Nanobody designs against a Variovorax lysozyme inhibitor

Target, lysozyme inhibitor from Variovorax: MQKAWLKALGPRETDRWLVRREGPAPEPQWVTVDGTRYLLHAFCKPHDCHDNNAIALYDQGSGGIYGLVQRDGRNKLVGAPPPALAPQLERLWREQWRQKN

Starting nanobody (both chains are numbered sequentially): QVQLVESGGGLVQAGDSLTLSCAASGRTLIIARMGWFRQHPGKEREFVASISSFFDRTYYADSVKGRFTISRDDVKNMVYLQMNSLKPEDTAVYYCAARRLRERGDTSPPEDYWGQGTQVTVSS

Folding the sequences together gives this model.
């Protein structure tokens, strides 16, 4: 998973909370999106989670990983997700980081 | 569908070290994290340490921080508890435990798996 995540982020990413996923992180969960089962990961930057956070969908079968990263309040897709997955990543991101749990 | 078997317990002297092992078998890909609990005579089980299956994250009870180290071997499906500087107060039955990954939105009670326990006795 970590190697696939680093590939999805790209070689220029150096922020520790993104590269090493060292910030607050809830337990991963299973989620099914359009018939495909993913392991959903979420984590954020210590002391600055509101505007610096991420989600990632990991497919254990393929080893592929797709994510949505918010940095300084700006969202970016990572891992070149298929176009149909992008709105689902945005939905899951809002559920995780913008709705009460 | 997950079975946990502890080993490595025994009688030691205060100040000694001991390594507990937990072998997991069955559907181990569904495990979110594994850990150790202990039960002192006449008391309820208490948390000792846990390790995530997917992150390099460990948690320790305050009473064991700096003395105990939890680790895993994903090839062997093993979790270890290295116990250093043992005290008589560490005397207990030690249980390996595993927590199942949950579906997002699942509101049912958590499903946990438990081993049979291994006795650790630390004499003064």
């Amino acid at each position: 998973m970590q190697k696939a995540w680093l590939k999805a982020l790209g070689p220029r990413e150096t922020d520790r909370w993104l590269v090493r996923r060292e910030g607050p992180a809830p337990e991963p969960q299973w989620v099914t999106v359009d018939g495909t089962r993913y392991l959903l990961h979420a984590f954020c930057k210590p002391h600055d989670c509101h505007d610096n956070n991420a989600i990632a969908l990991y497919d254990q079968g393929s080893g592929g990983i797709y994510g949505l990263v918010q940095r300084d309040g700006r969202n970016k897709l990572v891992g070149a997700p298929p176009p149909a997955l992008a709105p689902q990543l945005e939905r899951l991101w809002r559920e995780q980081w913008r709705q009460k749990n | 569908q997950v079975q946990l078997v502890e080993s490595g317990g025994g009688l030691v002297q205060a100040g000694d070290s001991l390594t507990l092992s937990c072998a997991a078998s069955g559907r181990t890909l569904i495990i979110a994290r594994m850990g150790w609990f202990r039960q002192h005579p006449g008391k309820e089980r208490e948390f000792v340490a846990s390790i995530s299956s997917f992150f390099d994250r460990t948690y320790y009870a305050d009473s064991v921080k700096g003395r105990f180290t939890i680790s895993r071997d994903d090839v062997k499906n093993m979790v270890y508890l290295q116990m250093n500087s043992l005290k008589p107060e560490d005397t207990a039955v030690y249980y390996c435990a595993a927590r199942r990954l949950r579906e997002r939105g699942d509101t049912s009670p958590p499903e946990d798996y438990w081993g049979q326990g291994t006795q650790v006795t630390v004499s003064s």

All structures and effects here come from comparing computed models, not from measurement.

1. Due to p.Leu29Phe + p.Arg104Ile, the predicted interaction is undermined. In the starting binder, CDR3 residue Arg104 forms a salt bridge with target Glu95, hydrogen-bonds to Gln29 and Gln96, packs against Leu40 and pairs backbones with Trp30. CDR1 residue Leu29 only grazes target Trp30. The variant has no reliable placement. Isoleucine cannot make arginine's polar side-chain bonds, a plausible cause, though Phe29 may contribute.

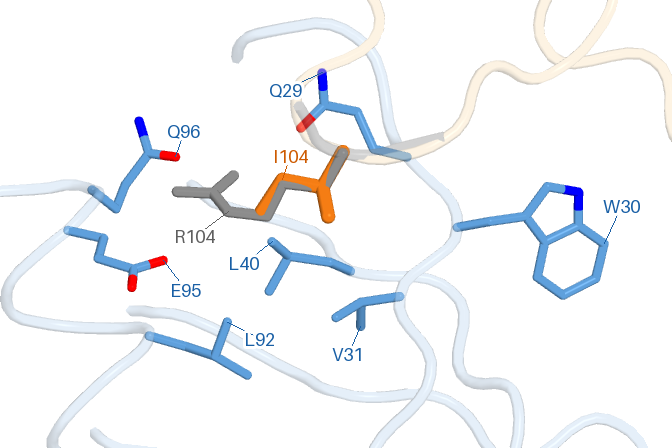
Binder p.Arg104Ile with target Gln29, Trp30, Leu40 and Glu95, showing the old side chain in gray, the new in orange and the target's residues in blue. Dashes in these pictures mark polar contacts in a single prediction; some don't hold up in repeat predictions, and the text doesn't count them.

2. Judged against the starting design, the p.Leu101Ile variant's modelled hold on the target is firmer. This CDR3 residue stays against target Trp30 and Leu39 and trades contact with Pro28 for Gln29. Both side chains are hydrophobic and equal in size, so the gain presumably comes from shape. Ile101 is carried forward.

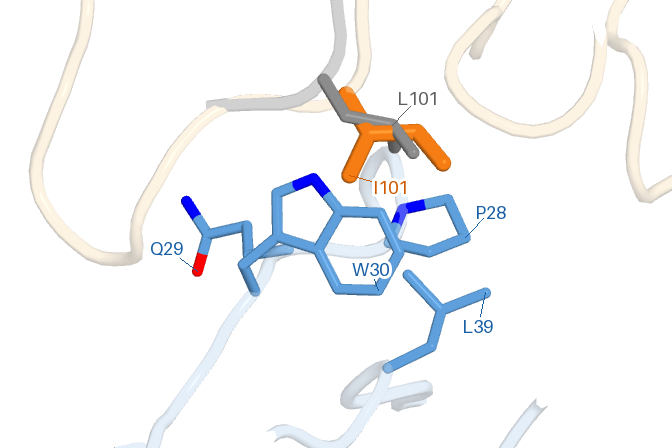
Binder p.Leu101Ile with target Pro28, Gln29, Trp30 and Leu39.

3. With p.Arg99Gly + p.Arg104His on the binder, predicted affinity is decreased relative to the best design so far. In CDR3, Gly99 gives up arginine's salt bridge with target Glu27. His104 keeps the backbone pairing with target Trp30, hydrogen-bonds to Gln29 and Glu95, and packs against Val31, Leu40 and Leu92, but makes no salt bridge. Losing the charge pairing with either glutamate could explain the drop.

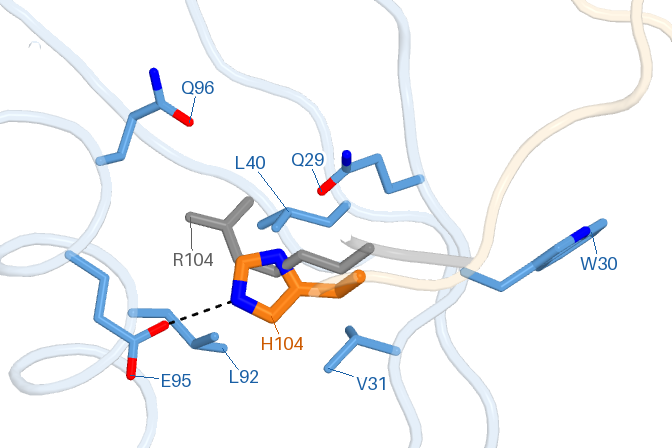
Binder p.Arg104His with target Gln29, Val31, Leu40, Leu92 and Glu95.

4. Due to p.Phe55Gln + p.Ile101Tyr, the computed interaction is reinforced. In CDR2, Gln55 replaces packing against target Ala25 and Pro28 with a hydrogen bond to the Arg21 backbone. Binder Tyr101 lies across target Glu27, Pro28, Trp30 and Leu39, a largely nonpolar patch suited to a ring, and adds a backbone hydrogen bond with Trp30.

Elsewhere, binder Leu29 gains a backbone hydrogen bond with target Gln60, and binder Ala32 meets target Glu27. Binder Arg33 loses its salt bridge with that glutamate, and binder Phe54 leaves target Leu39. Both substitutions are kept, with their separate shares unknown.

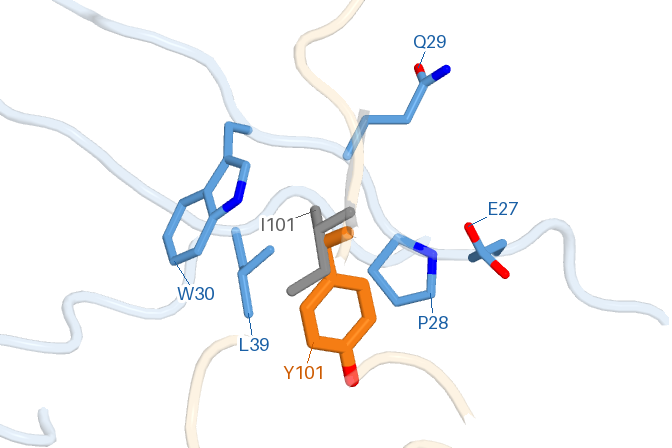
Binder p.Ile101Tyr with target Glu27, Pro28, Trp30 and Leu39.

5. Judged against the best design so far, the p.Glu103Pro variant's predicted hold is far looser. Binder Glu103, in CDR3, rests on target Trp30 and forms a salt bridge with Arg37; with proline, no dependable pose emerges. Proline removes the charge and also constrains the backbone between binder residues 102 and 104, both of which pair with target Trp30. Either effect could be responsible.

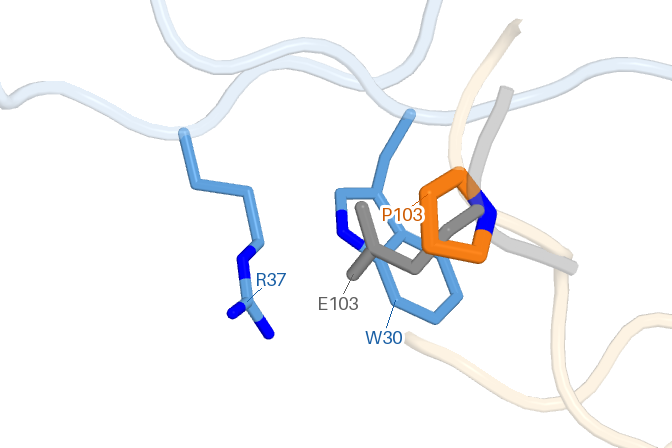
Binder p.Glu103Pro with target Trp30 and Arg37.

6. With p.Glu103Ser + p.Arg104Phe on the binder, expected affinity is sharply decreased relative to the best design so far. The model cannot place this variant with confidence. Serine is short and uncharged, a poor partner for target Arg37, and phenylalanine offers no polar group to target Glu95. Removing these neighboring salt bridges together probably costs CDR3 its anchorage.

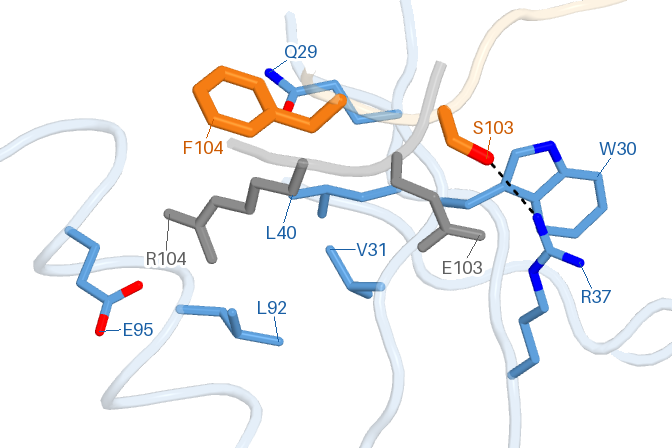
Binder p.Glu103Ser + p.Arg104Phe with target Trp30, Arg37, Leu40 and Glu95.

7. Due to p.Arg57Gly + p.Glu103Phe, the modelled interaction is severely undermined. Binder Arg57, in CDR2, hydrogen-bonds to the backbone of target Glu22 and Gly23, which glycine has no side chain to reach. Binder Phe103 cannot replace the salt bridge with target Arg37. The pose becomes uncertain. This fits a need for an acid at 103, although the loss of Arg57 clouds the inference.

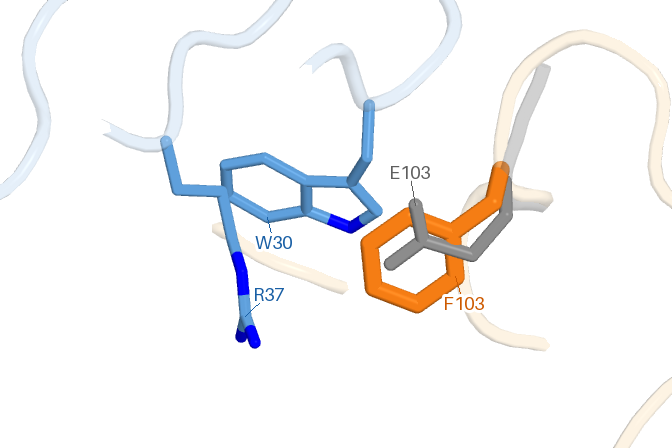
Binder p.Glu103Phe with target Trp30 and Arg37.

8. Judged against the best design so far, the p.Ala32Asp + p.Tyr101Phe variant's computed hold is much looser, and its placement is unreliable. Binder Ala32, in CDR1, sits against target Glu27, so aspartate would bring like charges together. Binder Phe101 retains the ring that covers target Pro28, Trp30 and Leu39 but lacks the hydroxyl. Repulsion is a reasonable suspect, though neither substitution is tested alone.

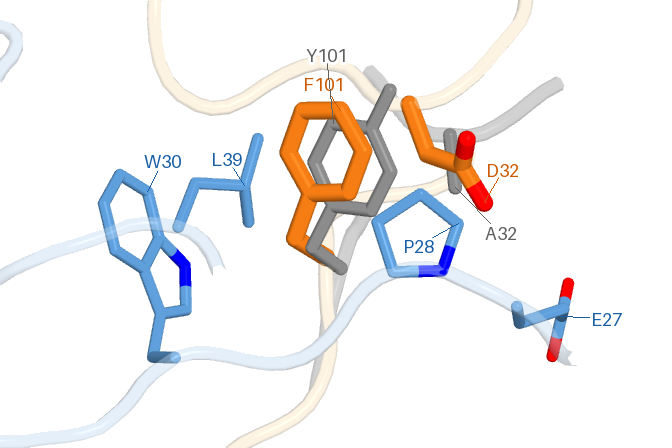
Binder p.Ala32Asp + p.Tyr101Phe with target Glu27, Pro28, Trp30 and Leu39.

9. With p.Arg57Ile + p.Arg104Gln on the binder, predicted affinity falls far below that of the best design so far. No convincing pose is found. Isoleucine cannot donate arginine's hydrogen bonds to the backbone of target Glu22 and Gly23. Glutamine is polar but shorter than arginine and neutral, so it cannot form the salt bridge with target Glu95. Both CDR2 and CDR3 may therefore lose grip.

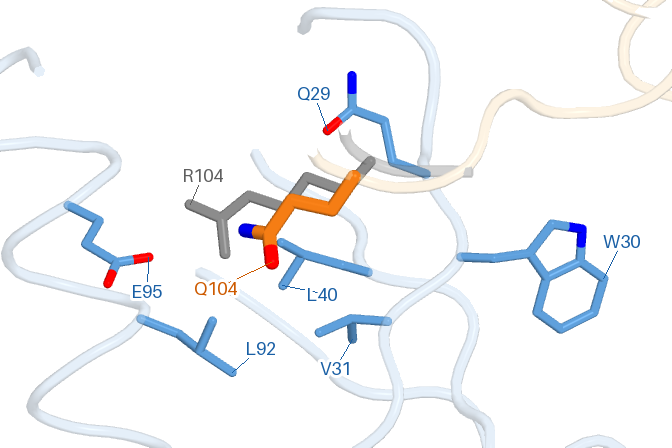
Binder p.Arg104Gln with target Val31, Leu40 and Glu95.

10. Due to p.Tyr101Trp, the predicted interaction is badly undermined. Tyrosine's fit against target Glu27, Pro28, Trp30 and Leu39 gives way to an unsettled pose. Because this substitution stands alone, it shows that an aromatic ring is not enough. The patch accommodates leucine, isoleucine and tyrosine, but the fused rings of tryptophan may be too bulky.

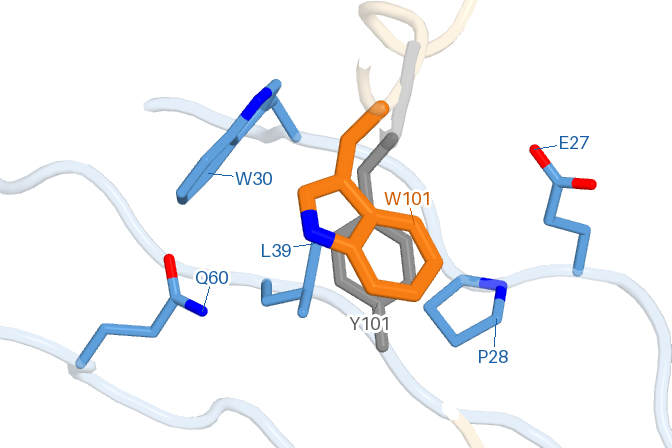
Binder p.Tyr101Trp with target Glu27, Pro28, Trp30, Leu39 and Gln60.

11. Judged against the best design so far, the p.Arg33His + p.Arg104Gln variant's expected hold is far looser. Binder Arg33, in CDR1, by now only brushes target Glu27, whereas binder Arg104 packs against target Val31 and Leu40 and pairs with Glu95. The variant finds no trustworthy position. Gln104 recurs from design 9 with a similar result, which casts suspicion on it without clearing His33.

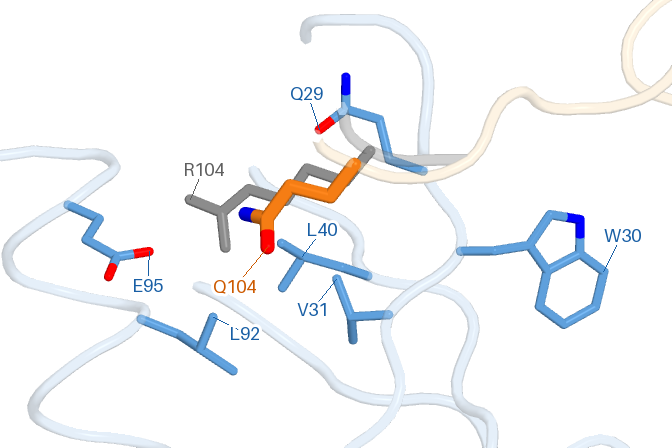
Binder p.Arg104Gln with target Gln29, Trp30, Val31, Leu40 and Glu95.

12. With p.Ile30Leu + p.Arg33Thr on the binder, modelled affinity is greatly decreased relative to the best design so far, and the pose is in doubt. Both original CDR1 residues are marginal at the interface, Ile30 near target Trp30 and Arg33 near target Glu27. Such faint contacts do not explain the loss; these residues may instead support the shape of the binding loops.

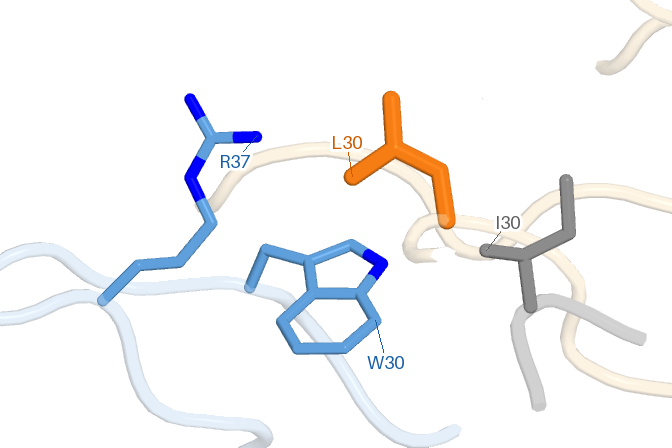
Binder p.Ile30Leu with target Trp30 and Arg37.

13. After p.Gly105Asn, the computed interaction is essentially undisturbed. Binder Gly105, in CDR3, lies just within reach of target Gln29, and asparagine makes no lasting contact. The position appears to have room for a small polar side chain without profiting from it. Glycine stays.

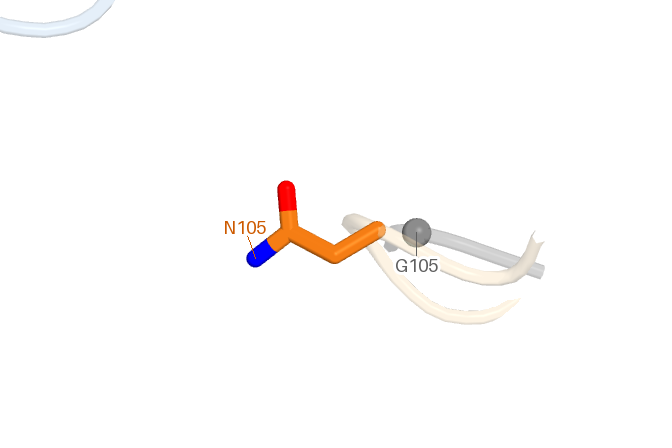
Binder p.Gly105Asn, with no target residue close enough to be drawn.

14. Judged against the best design so far, the p.Arg33Leu variant's predicted hold is looser. Leucine makes no consistent contact, and the binder shifts. Its Ala32, Phe54 and Tyr101 lose their packing against target Glu27, Pro28 and Trp30, respectively. Binder Ile30 newly meets target Tyr58, and binder Arg57 bonds to the target Arg21 backbone, evidently without making up the loss. Arg33 seems to help position the binder, perhaps through its charge near target Glu27.

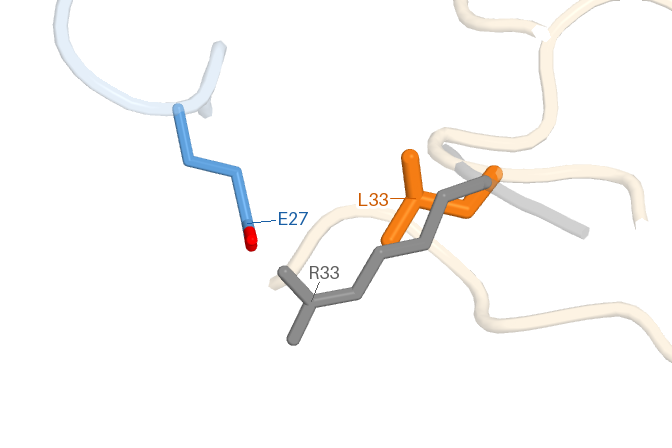
Binder p.Arg33Leu with target Glu27.

15. With p.Arg33Asn + p.Tyr101Leu on the binder, expected affinity is far lower than in the best design so far. Binder Asn33 hydrogen-bonds to target Glu27, and binder Gln55 gains packing against target Arg21. However, binder Leu101 touches only target Glu27 and Leu39, giving up tyrosine's packing against Pro28 and Trp30 and its backbone bond with Trp30. Leucine does reach Trp30 in the starting design, so the surrounding residues, including the loss of Arg33, probably matter too.

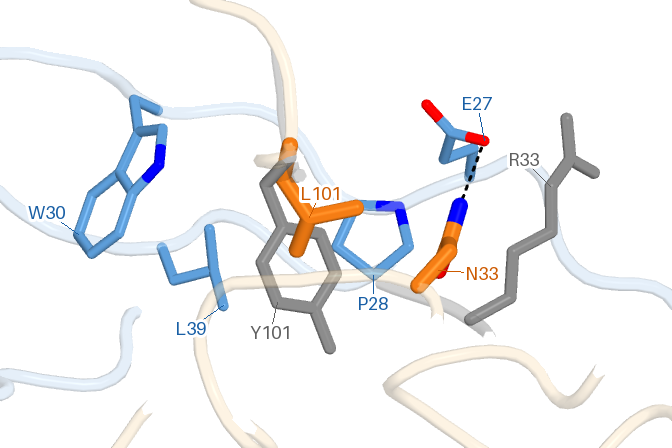
Binder p.Arg33Asn + p.Tyr101Leu with target Glu27, Pro28, Trp30 and Leu39.

16. Due to p.Leu29Ser + p.Pro110Arg, the modelled interaction is reinforced. Binder Ser29 keeps the backbone hydrogen bond with target Gln60, which needs no large side chain. Position 110, in CDR3, makes no stable contact before or after. Binder Asp106 gains a backbone hydrogen bond with target Gln29, while binder Glu103 and Arg104 stop packing against target Trp30 and Gln29, respectively. The benefit may be indirect, through loop conformation. Both substitutions are carried forward.

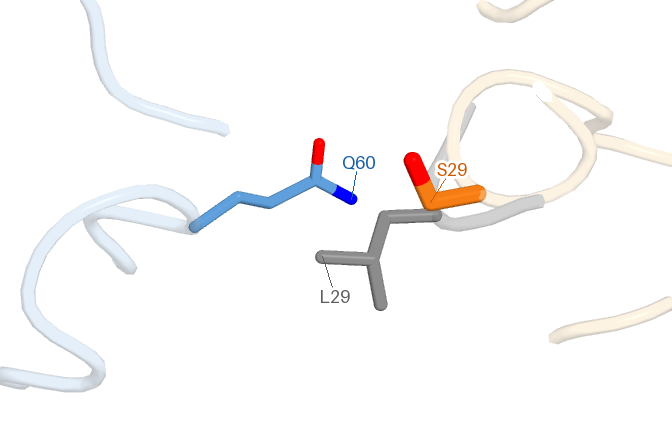
Binder p.Leu29Ser with target Gln60.

17. Judged against the best design so far, the p.Arg104Tyr + p.Pro109Tyr variant's predicted hold is firmer. Binder Tyr104 preserves the backbone pairing with target Trp30, packs against Leu40 and Leu92 rather than Val31 and Leu40, and replaces the Glu95 salt bridge with a hydrogen bond. A ring tipped with a hydroxyl plausibly suits leucines beside an acid, although His104 makes similar contacts in design 3, which is predicted to weaken with Arg99 also replaced. Binder Arg99 now gains packing against target Glu27. Position 109, in CDR3, has no persistent contact as either residue, but an indirect contribution remains possible. Both substitutions are kept.

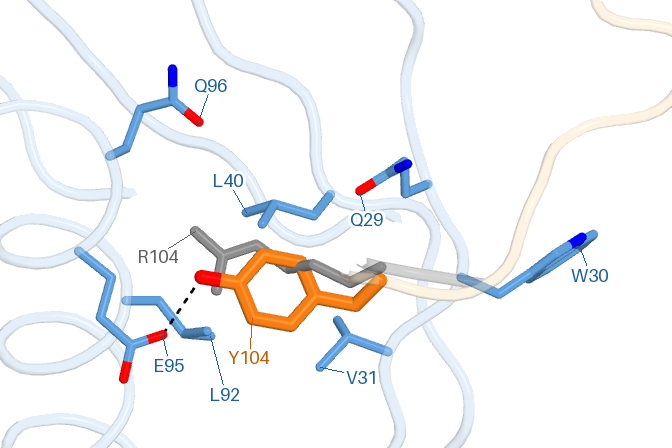
Binder p.Arg104Tyr with target Trp30, Leu40, Leu92 and Glu95.

Design 17 is the best overall, with a confidently modelled interface and predicted binding far stronger than at the start. It carries p.Leu29Ser + p.Phe55Gln + p.Leu101Tyr + p.Arg104Tyr + p.Pro109Tyr + p.Pro110Arg.

Final sequence: QVQLVESGGGLVQAGDSLTLSCAASGRTSIIARMGWFRQHPGKEREFVASISSFQDRTYYADSVKGRFTISRDDVKNMVYLQMNSLKPEDTAVYYCAARRYREYGDTSYREDYWGQGTQVTVSS

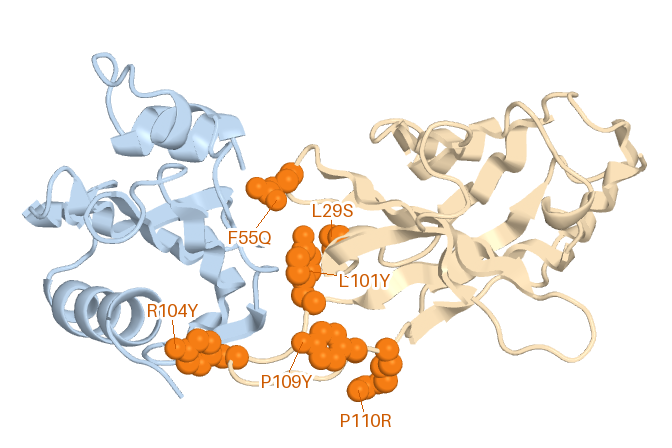
The whole final complex, with the target in pale blue, the binder in pale orange and the side chains that differ from the start as orange spheres.

The predictions favor a CDR3 that runs along the target strand at Gln29 and Trp30, with backbone hydrogen bonds from binder positions 101, 102 and 104 to Trp30 and from 105 and 106 to Gln29. Its preferred side chains are arginine at 99 for target Glu27, tyrosine at 101 for Pro28, Trp30 and Leu39, and glutamate at 103 for Arg37. Position 104 appears to want a long side chain that packs against target Leu40 and presents a polar tip to Glu95, as tyrosine and arginine do.

Around this core, the favored binder has a small, neutral Ala32 against target Glu27, Phe54 across target Pro26 to Pro28, Gln55 bonding to the target Gly23 backbone, and Ser29 bonding through its own backbone to target Gln60. Binder Arg33 and Arg57 are worth retaining despite having no steady contact in the final model, since every design that replaces them fares worse, though only Arg33 is tested alone.

The clearest substitutions to avoid are tryptophan at binder position 101, proline at 103 and leucine at 33. Evidence from paired substitutions also argues, less firmly, against an acid at 32, any loss of charge at 99 or 103, and isoleucine, phenylalanine, glutamine or histidine at 104.